# Shaping a minibinder against a bacterial HAD family hydrolase

The target is a bacterial hydrolase of the haloacid dehalogenase (HAD) family, or possibly one domain of it. The site lies near its C-terminus, where a loop leads into a short strand and then a helix rich in acidic side chains.

Target sequence: MPSAILFDIYGTLADHAKSDTEAMTLLRQIVTRAGIRVSDQAMNAAEAFAVDAFAPNLFEAIIFKLVNRDSTLGLKCTAEFRKQFKPKFTAIAGAKGFLAQLRQRGLKLALVNRLSAEDAEALAKAGLLELLDFKGLPAAMKIDMPDMRVLEFVLGNLGLAPTDCVLVGSRLDNHIRPGNELRMKTVLLKVGKHGTRQMPRDLKDVPGYEIARLEDLELALAEMG

Starting binder, 82 residues: MSFSFRGMELLDPDVQDILREVYEKVKNIKTPEEVKKLFAKAFKKLGESAKKNPKNEKKLEILKKVQKNLRVQEKIALRRVQ

The predicted pose of the binder on its target:
């Protein structure tokens, strides 16, 4: 009988596949302009490596792999990538109705994301922001998942024990492990580059529940009692 | 339904065999009765595995997690065939 659901918005309520494709195209262009020939095979291998290594920042790890870990070139390409890449949030179809149904069941809803003004505006336009009891961390805090202080801050704001809360996310390292360490209920949504590929390193990476589609979350909630 | 018990490789071989059978068969099942029969067999085998390790609290905790996740997968499969 959970009291709240904590989401990482990316990969659950937000679709970022187009933004990720644009990021991969951009980083390939940057590395190529730096004098490194990048084949499709090299791109795929670098991405797989970064995911399998549990790299905290996917795109930066890909860049460093492509430049054969040349630190000077890697830092230069990374700086250029950060300057040029503008990630975009797109709410998934049905996200508003989905959250409204969870609220109607008496669940509190929270994000574990640090939101920029642009992200908060996108959520508001999609009608999602008004449905959240905790609207994400202030950008100024400069902490992100998997930092345990994120979960502690959100749970403290909600006034709830970790054991009464569900954490939903698509990454074993960012969501499942920290949630399990706090003895939260954890749900892996098996989407995107990480959720479809990451393999547990140990038992702390094993999700309590697994779903492939967000609409199946209610079936997992029913098993939680 | 994709194969999805993350951490299956960390489980005892008998539990791995149980999960492998479920994933192999569930994708081709077309009726609620077949779904219930498949999962009932899996739950029975999990109970048998638990009896082999009655005092191993760590393994029993793992088996409880596997059981709960399988109950969710049964509900998902029932939704698909209805």

Every structure and binding outcome described here is computed rather than measured. Each mutant is built from, and compared with, the best design so far, called the working design. All edits are to the binder.

## The target's terminal helix

The first mutant changes arginine 71 to asparagine and arginine 79 to isoleucine. It is predicted to bind much less tightly than the starting design. Both positions lie in binder helix 4, where Arg71 rests against the target's Glu223, and Arg79 forms salt bridges with Asp216 and Glu218, hydrogen-bonds to the Glu215 backbone and touches Leu219. The mutant finds no reliable placement, plausibly because it withdraws positive charge from an acidic surface.

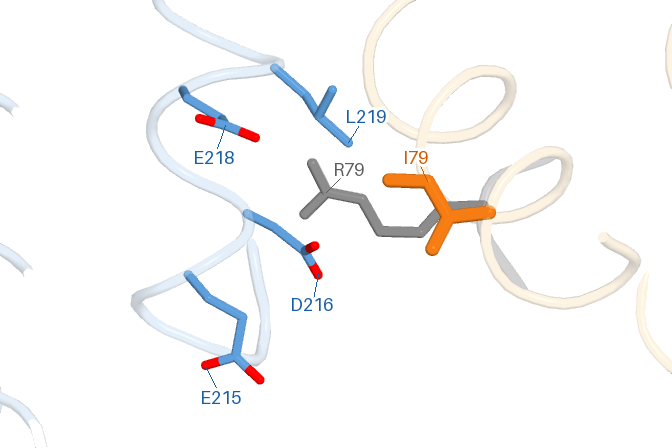
Arginine 79 to isoleucine, overlaid on the earlier pose, with the old side chain gray, the new one orange, and target Glu215, Asp216, Glu218 and Leu219 blue. Each close-up shows one of several predicted models, with close polar atoms joined by dashes; the text follows the consensus of the predictions, so the two can differ.

Changing serine 4 to arginine and valine 72 to asparagine gives a large predicted setback. Ser4, in the binder's N-terminal loop, hydrogen-bonds to the target's Lys190, while Val72 in helix 4 nestles among Tyr209, Leu219, Ala220 and Glu223. The mutant's position is uncertain. A polar amide probably suits that largely nonpolar patch poorly, though an arginine near Lys190 could also hurt.

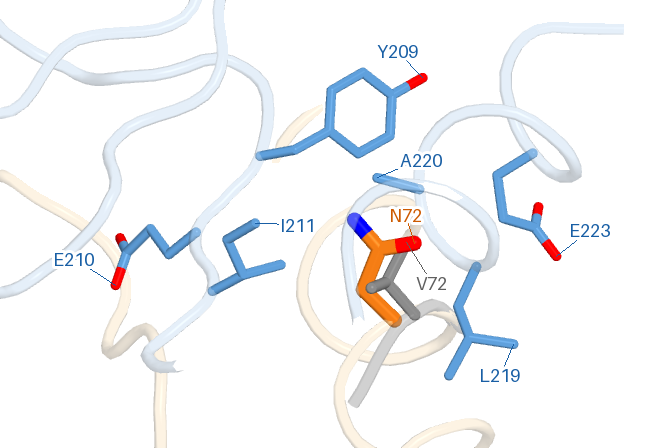
Valine 72 to asparagine, overlaid on the earlier pose, with target Tyr209, Leu219, Ala220 and Glu223.

## Behind the binding face

With valine 35 to isoleucine and lysine 64 to glutamate installed, the binder is expected to be a better one. Neither position, in helices 3 and 4 respectively, touches the target consistently before or after, so the contacts do not explain the gain. Both edits enter the working design.

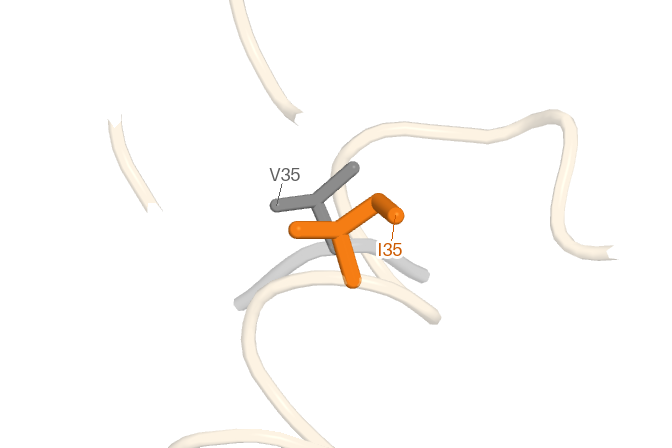
Valine 35 to isoleucine, with no target residue near enough to draw.

## Along the target's loop, strand and helix

The mutant carrying glycine 7 to tryptophan and glutamine 73 to arginine binds far less tightly in the prediction. Gly7, in helix 1, only grazes the target's Pro200 and Val206, and Gln73, in helix 4, hydrogen-bonds to the backbone of Glu210. No convincing complex forms. Tryptophan may be too bulky, or arginine may fail to reproduce the glutamine's bond.

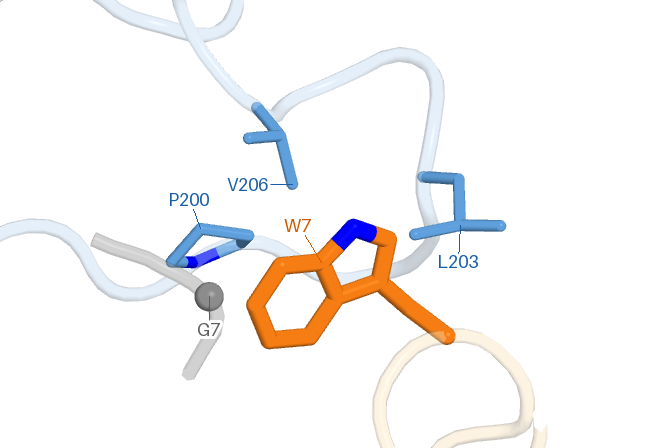
Glycine 7 to tryptophan, overlaid on the earlier pose, with target Pro200, Leu203 and Val206.

Isoleucine 62 to arginine with lysine 65 to serine, both in helix 4, amounts to a neutral change in predicted binding. Ile62 hardly reaches the target's Leu203, whereas Arg62 lies against it, presumably using its hydrocarbon stem. Position 65 has no lasting contact either way. The working design stays as it is.

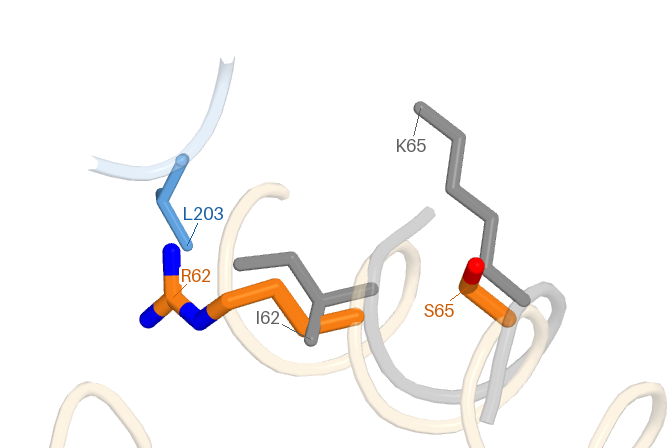
Isoleucine 62 to arginine and lysine 65 to serine, with target Leu203.

With arginine 71 to alanine and isoleucine 76 to histidine, the modelled binder is much inferior. In the working design, Arg71 makes a salt bridge to the target's Glu223, and Ile76, further along helix 4, leans on Asp216. The mutant cannot be placed with confidence. Alanine lacks both reach and charge, and a polar ring may fit badly where isoleucine sits.

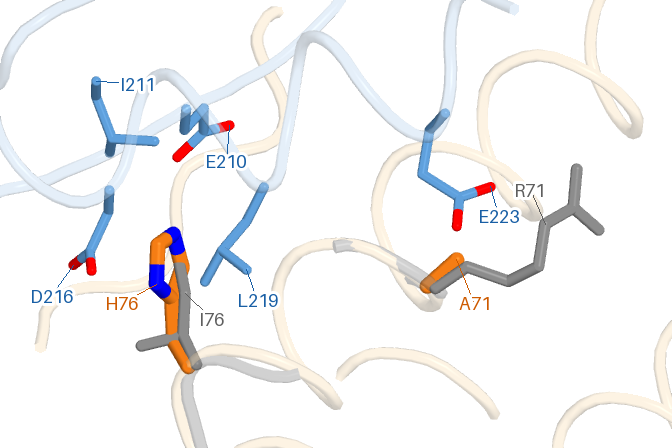
Isoleucine 76 to histidine and arginine 71 to alanine, overlaid on the earlier pose, with target Asp216, Leu219 and Glu223.

Changing arginine 6 to methionine and lysine 68 to glutamate is predicted to weaken binding greatly. Arg6, in helix 1, touches the target's Leu188, Pro200, Pro207 and Glu210, and hydrogen-bonds to the backbones of Gly195 and Gln198. Lys68, in helix 4, lies on Tyr209. No dependable pose remains. Methionine cannot donate those side-chain bonds, and glutamate brings negative charge toward an acidic region, so either could be responsible.

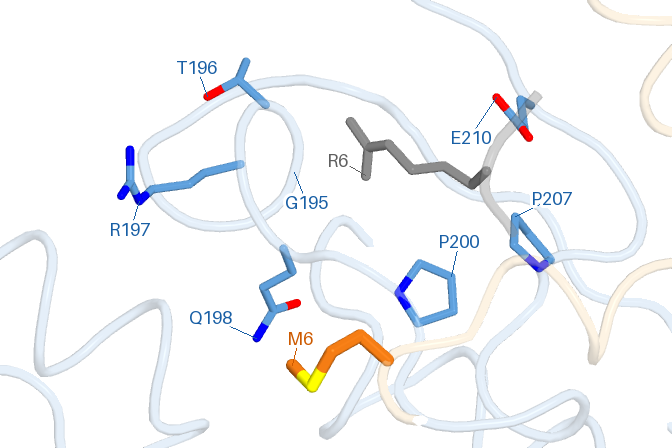
Arginine 6 to methionine, overlaid on the earlier pose, with target Gly195, Gln198, Pro200, Pro207 and Glu210.

Leucine 11 to lysine with isoleucine 62 to aspartate is a major setback in the calculation. Leu11, in a binder loop, has no regular target contact, and Ile62 just brushes the target's Leu203. These sparse contacts do little to explain why the mutant finds no clear placement, although a short, charged aspartate is an unlikely partner for leucine.

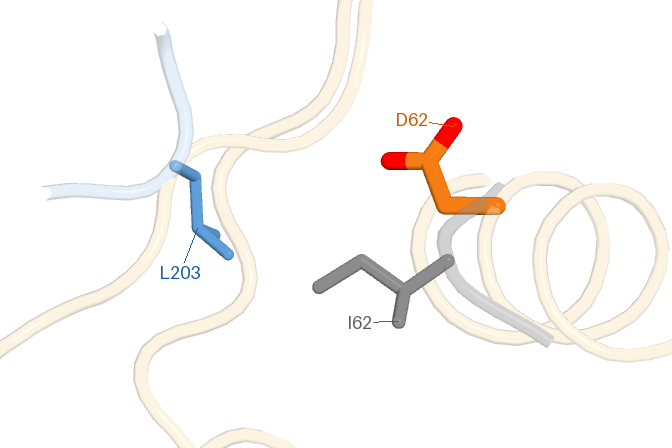
Isoleucine 62 to aspartate, with target Leu203.

Installing asparagine 69 to glutamine and arginine 71 to lysine yields a binder predicted to be equivalent. Gln69, in helix 4, keeps the asparagine's hydrogen bond to the target's Glu210 backbone and adds packing against Tyr209 and Glu210. Lys71 still touches Glu223 but loses the salt bridge. The effects may cancel or both be small, and neither edit is kept.

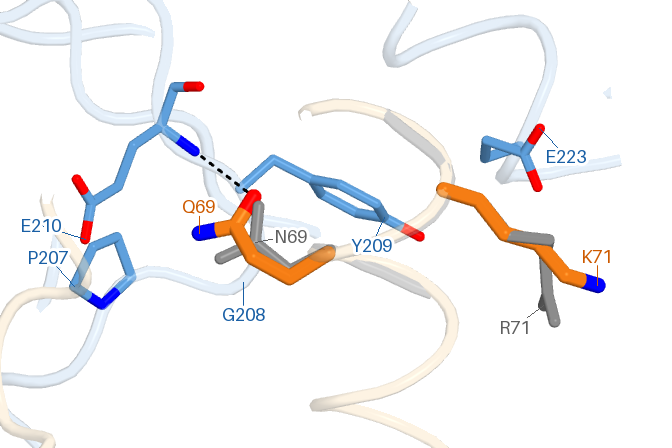
Asparagine 69 to glutamine and arginine 71 to lysine, with target Tyr209, Glu210 and Glu223.

The mutant with serine 4 to phenylalanine and isoleucine 76 to threonine is expected to bind much less tightly. Phe4, like Ser4 in the working design, only skims the target's Lys190 and Glu210. Thr76 gives up isoleucine's packing on Asp216 for glancing contact with Asp216 and Leu219. The smaller, more polar side chain may loosen the fit, even though binder Ile62 and Asn69 gain packing on Leu203 and Tyr209, respectively.

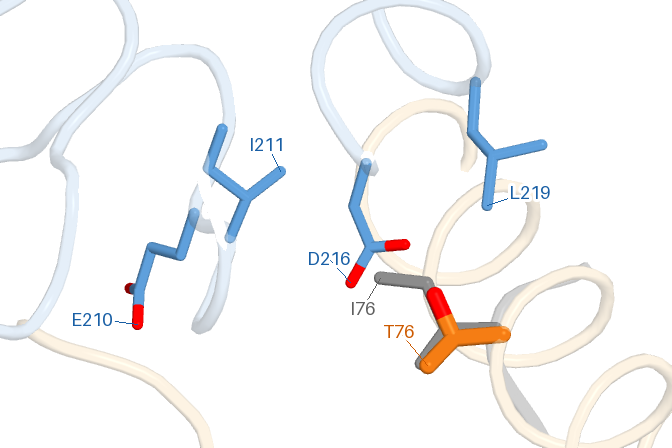
Isoleucine 76 to threonine, with target Glu210, Ile211, Asp216 and Leu219.

Arginine 71 to leucine with arginine 79 to phenylalanine brings a steep decline in computed binding, and no trustworthy pose. Arg79 sits near the like-charged Arg213 of the target, but removing that possible repulsion also removes its salt bridges to Asp216 and Glu218, while Leu71 cannot pair with Glu223. As in the first mutant, this acidic helix seems to prefer charged partners.

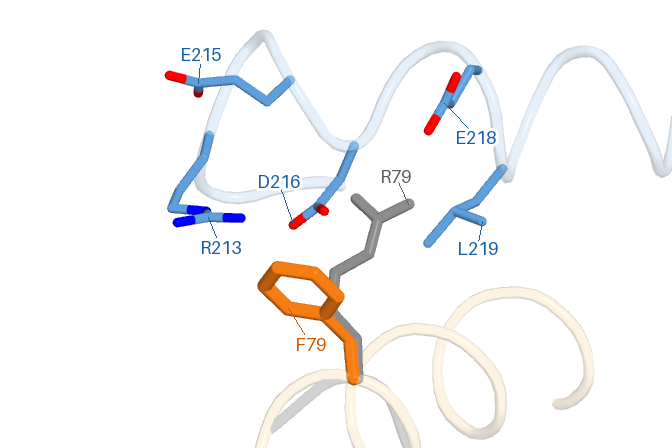
Arginine 79 to phenylalanine, overlaid on the earlier pose, with target Arg213, Asp216, Glu218 and Leu219.

## Around the target's Leu203

With glycine 7 to leucine and isoleucine 62 to leucine, the binder is predicted to be superior. Both old residues barely meet the target. Leu7 now packs against its Pro200, Asp202 and Leu203, and Leu62 against Leu203 and Val206, suggesting that medium-sized nonpolar side chains suit this loop.

The binder also shifts. Its Ser4 and Lys65 gain hydrogen bonds to the backbones of target Pro200 and Leu203, respectively, and its Lys58 reaches Leu203. Binder Arg6 lets go of Leu188, Gly195 and Gln198. Both leucines join the working design and share the credit.

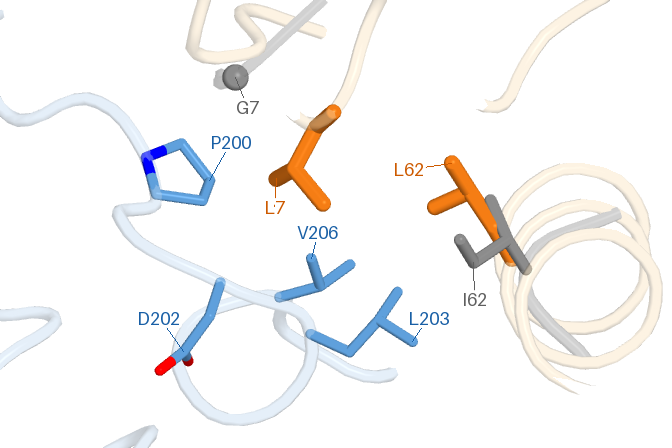
Glycine 7 to leucine and isoleucine 62 to leucine, with the old binder overlaid on the new pose beside target Pro200, Asp202, Leu203 and Val206.

The mutant combining lysine 36 to glutamate and lysine 58 to glutamate binds about as tightly in the prediction. Position 36, in helix 3, makes no sustained target contact. Position 58, in helix 4, touches the target's Leu203 with either charge, so its methylene groups probably supply the contact. The working design is unchanged.

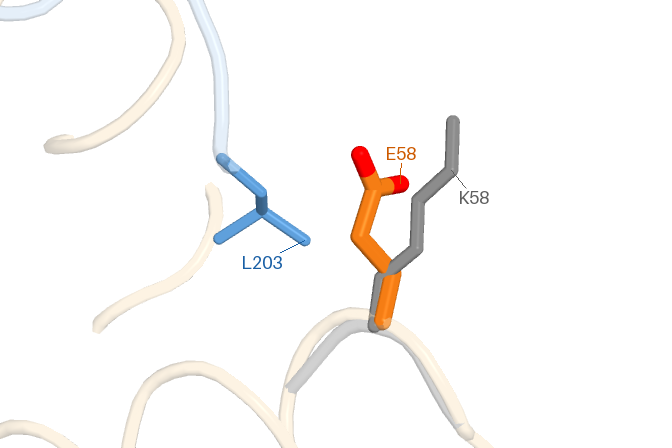
Lysine 58 to glutamate, with target Leu203.

Serine 2 to glycine with leucine 62 to asparagine is a large predicted step backward. Position 2, in the N-terminal loop, trades faint contact with the target's Met199 and Pro200 for faint contact with Lys190 and Glu210. Asn62 loses Val206 and scarcely reaches Leu203. Binder Leu7 slips off Asp202 and Leu203, and Ser4 loses its bond to Pro200, though some new packing forms nearby. A short polar residue at 62 may undermine the cluster, and glycine may loosen the binder's loop.

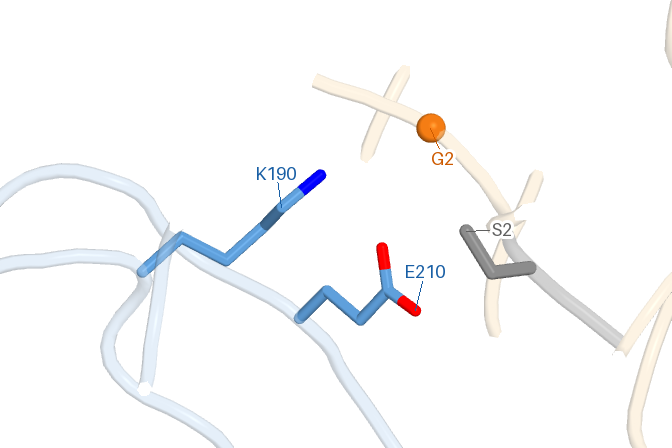
Serine 2 to glycine, with the old binder overlaid on the new pose beside target Lys190 and Glu210.

## Helix 4 and the binder's N-terminus

With lysine 68 to leucine and arginine 71 to histidine installed, the binder is expected to be far poorer. Leu68 still lies on the target's Tyr209, and His71 touches Glu223 without the salt bridge. Lys71 lost that bridge at no net cost, so the lower positive charge or the accompanying shift in pose may matter more. Binder Ser4 and Leu7 lose their hold on Pro200, while Ser2 finds a hydrogen bond to Lys190, and Arg6 bonds to Gly195 and Thr196.

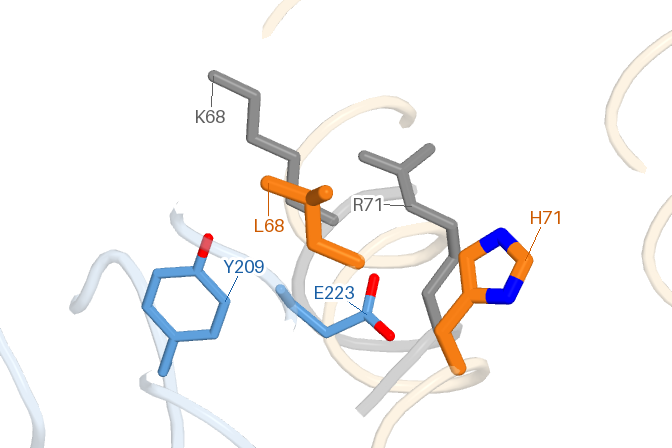
Lysine 68 to leucine and arginine 71 to histidine, with target Tyr209 and Glu223.

Changing phenylalanine 3 to arginine and glutamine 73 to leucine leaves predicted binding much weaker, with the placement unresolved. Phe3, in the N-terminal loop, only lightly touches the target's Met199 and Pro200. Leucine cannot make Gln73's hydrogen bond to the Glu210 backbone, a plausible cause, although the new charge at position 3 may contribute.

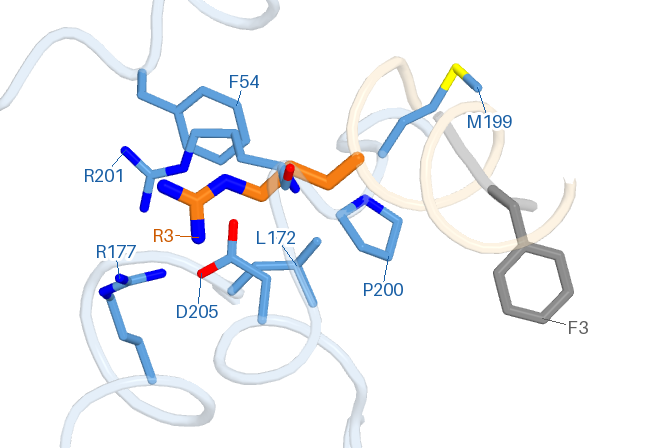
Phenylalanine 3 to arginine, overlaid on the earlier pose, with target residues including Met199, Pro200 and Arg201.

Lysine 58 to glutamate with valine 66 to isoleucine is a predicted improvement. Glu58 keeps the contact with the target's Leu203, and position 66, in helix 4, has no persistent target contact. The gains appear elsewhere: binder Ser2 settles on Met199, Phe3 packs against Pro200, and Ser4 adds a backbone-to-backbone hydrogen bond with Pro200. Glu58 brought no gain alongside Glu36, which hints at an indirect role for Ile66 without isolating it. Both edits pass into the working design.

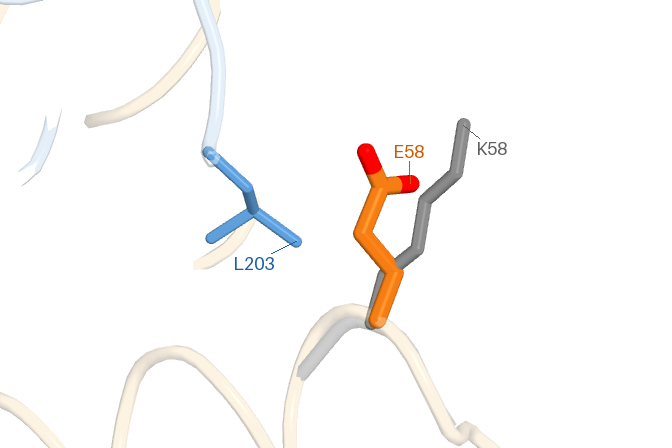
Lysine 58 to glutamate, with target Leu203.

With phenylalanine 3 to methionine and glutamine 73 to lysine, the modelled binder is greatly inferior and adopts a different pose. Phe3 packs on the target's Pro200 and Val206, but Met3 holds no consistent contact. Lys73 exchanges the hydrogen bond to Glu210's backbone for a salt bridge with its side chain, and approaches the like-charged Lys190. The new bridge apparently cannot make up for these changes, and the working design stands.

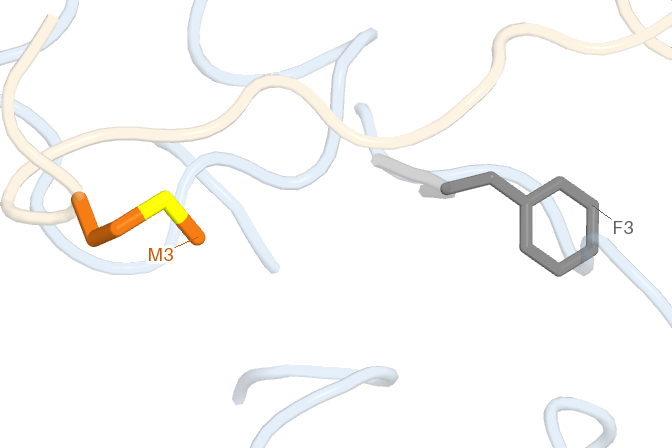
Phenylalanine 3 to methionine, with the old binder overlaid on the new pose and no target residue near enough to draw.

## What the target wants from a binder

The best design overall carries Leu7, Ile35, Glu58, Leu62, Glu64 and Ile66. It is predicted to bind far better than the starting design, with a confidently modelled interface.

Final sequence: MSFSFRLMELLDPDVQDILREVYEKVKNIKTPEEIKKLFAKAFKKLGESAKKNPKNEEKLELLEKIQKNLRVQEKIALRRVQ

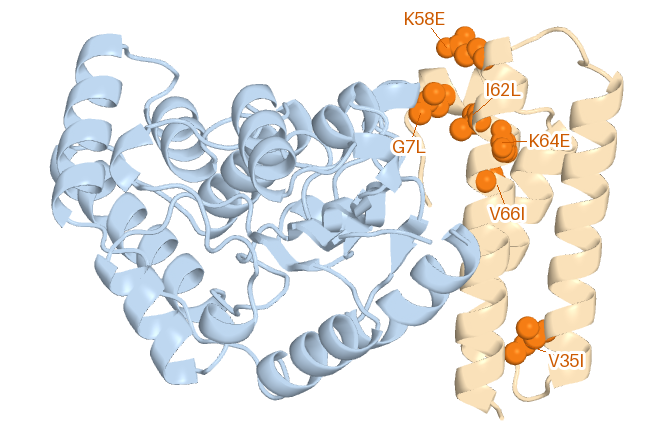
The final complex, with the target pale blue, the binder pale orange, and side chains that differ from the start as orange spheres.

At the target's loop, from Met199 to Val206, the predictions favor nonpolar packing from binder Phe3, Leu7 and Leu62, supported by hydrogen bonds from Ser4 and Lys65 to the target backbone. Along the strand, they favor Lys68 against Tyr209, and amides at 69 and 73 bonding to the Glu210 backbone. On the terminal helix, they favor compact hydrophobic residues, Val72 and Ile76, near Leu219, with long basic side chains at 71, 75 and 79 facing Asp216, Glu218 and Glu223.

The predictions disfavor short polar or acidic residues at 62, polar ones at 72 and 76, tryptophan at 7, replacing Gln73, and stripping positive charge from 68, 71 or 79. Because every mutant carries a pair of edits, each single-position preference remains an inference.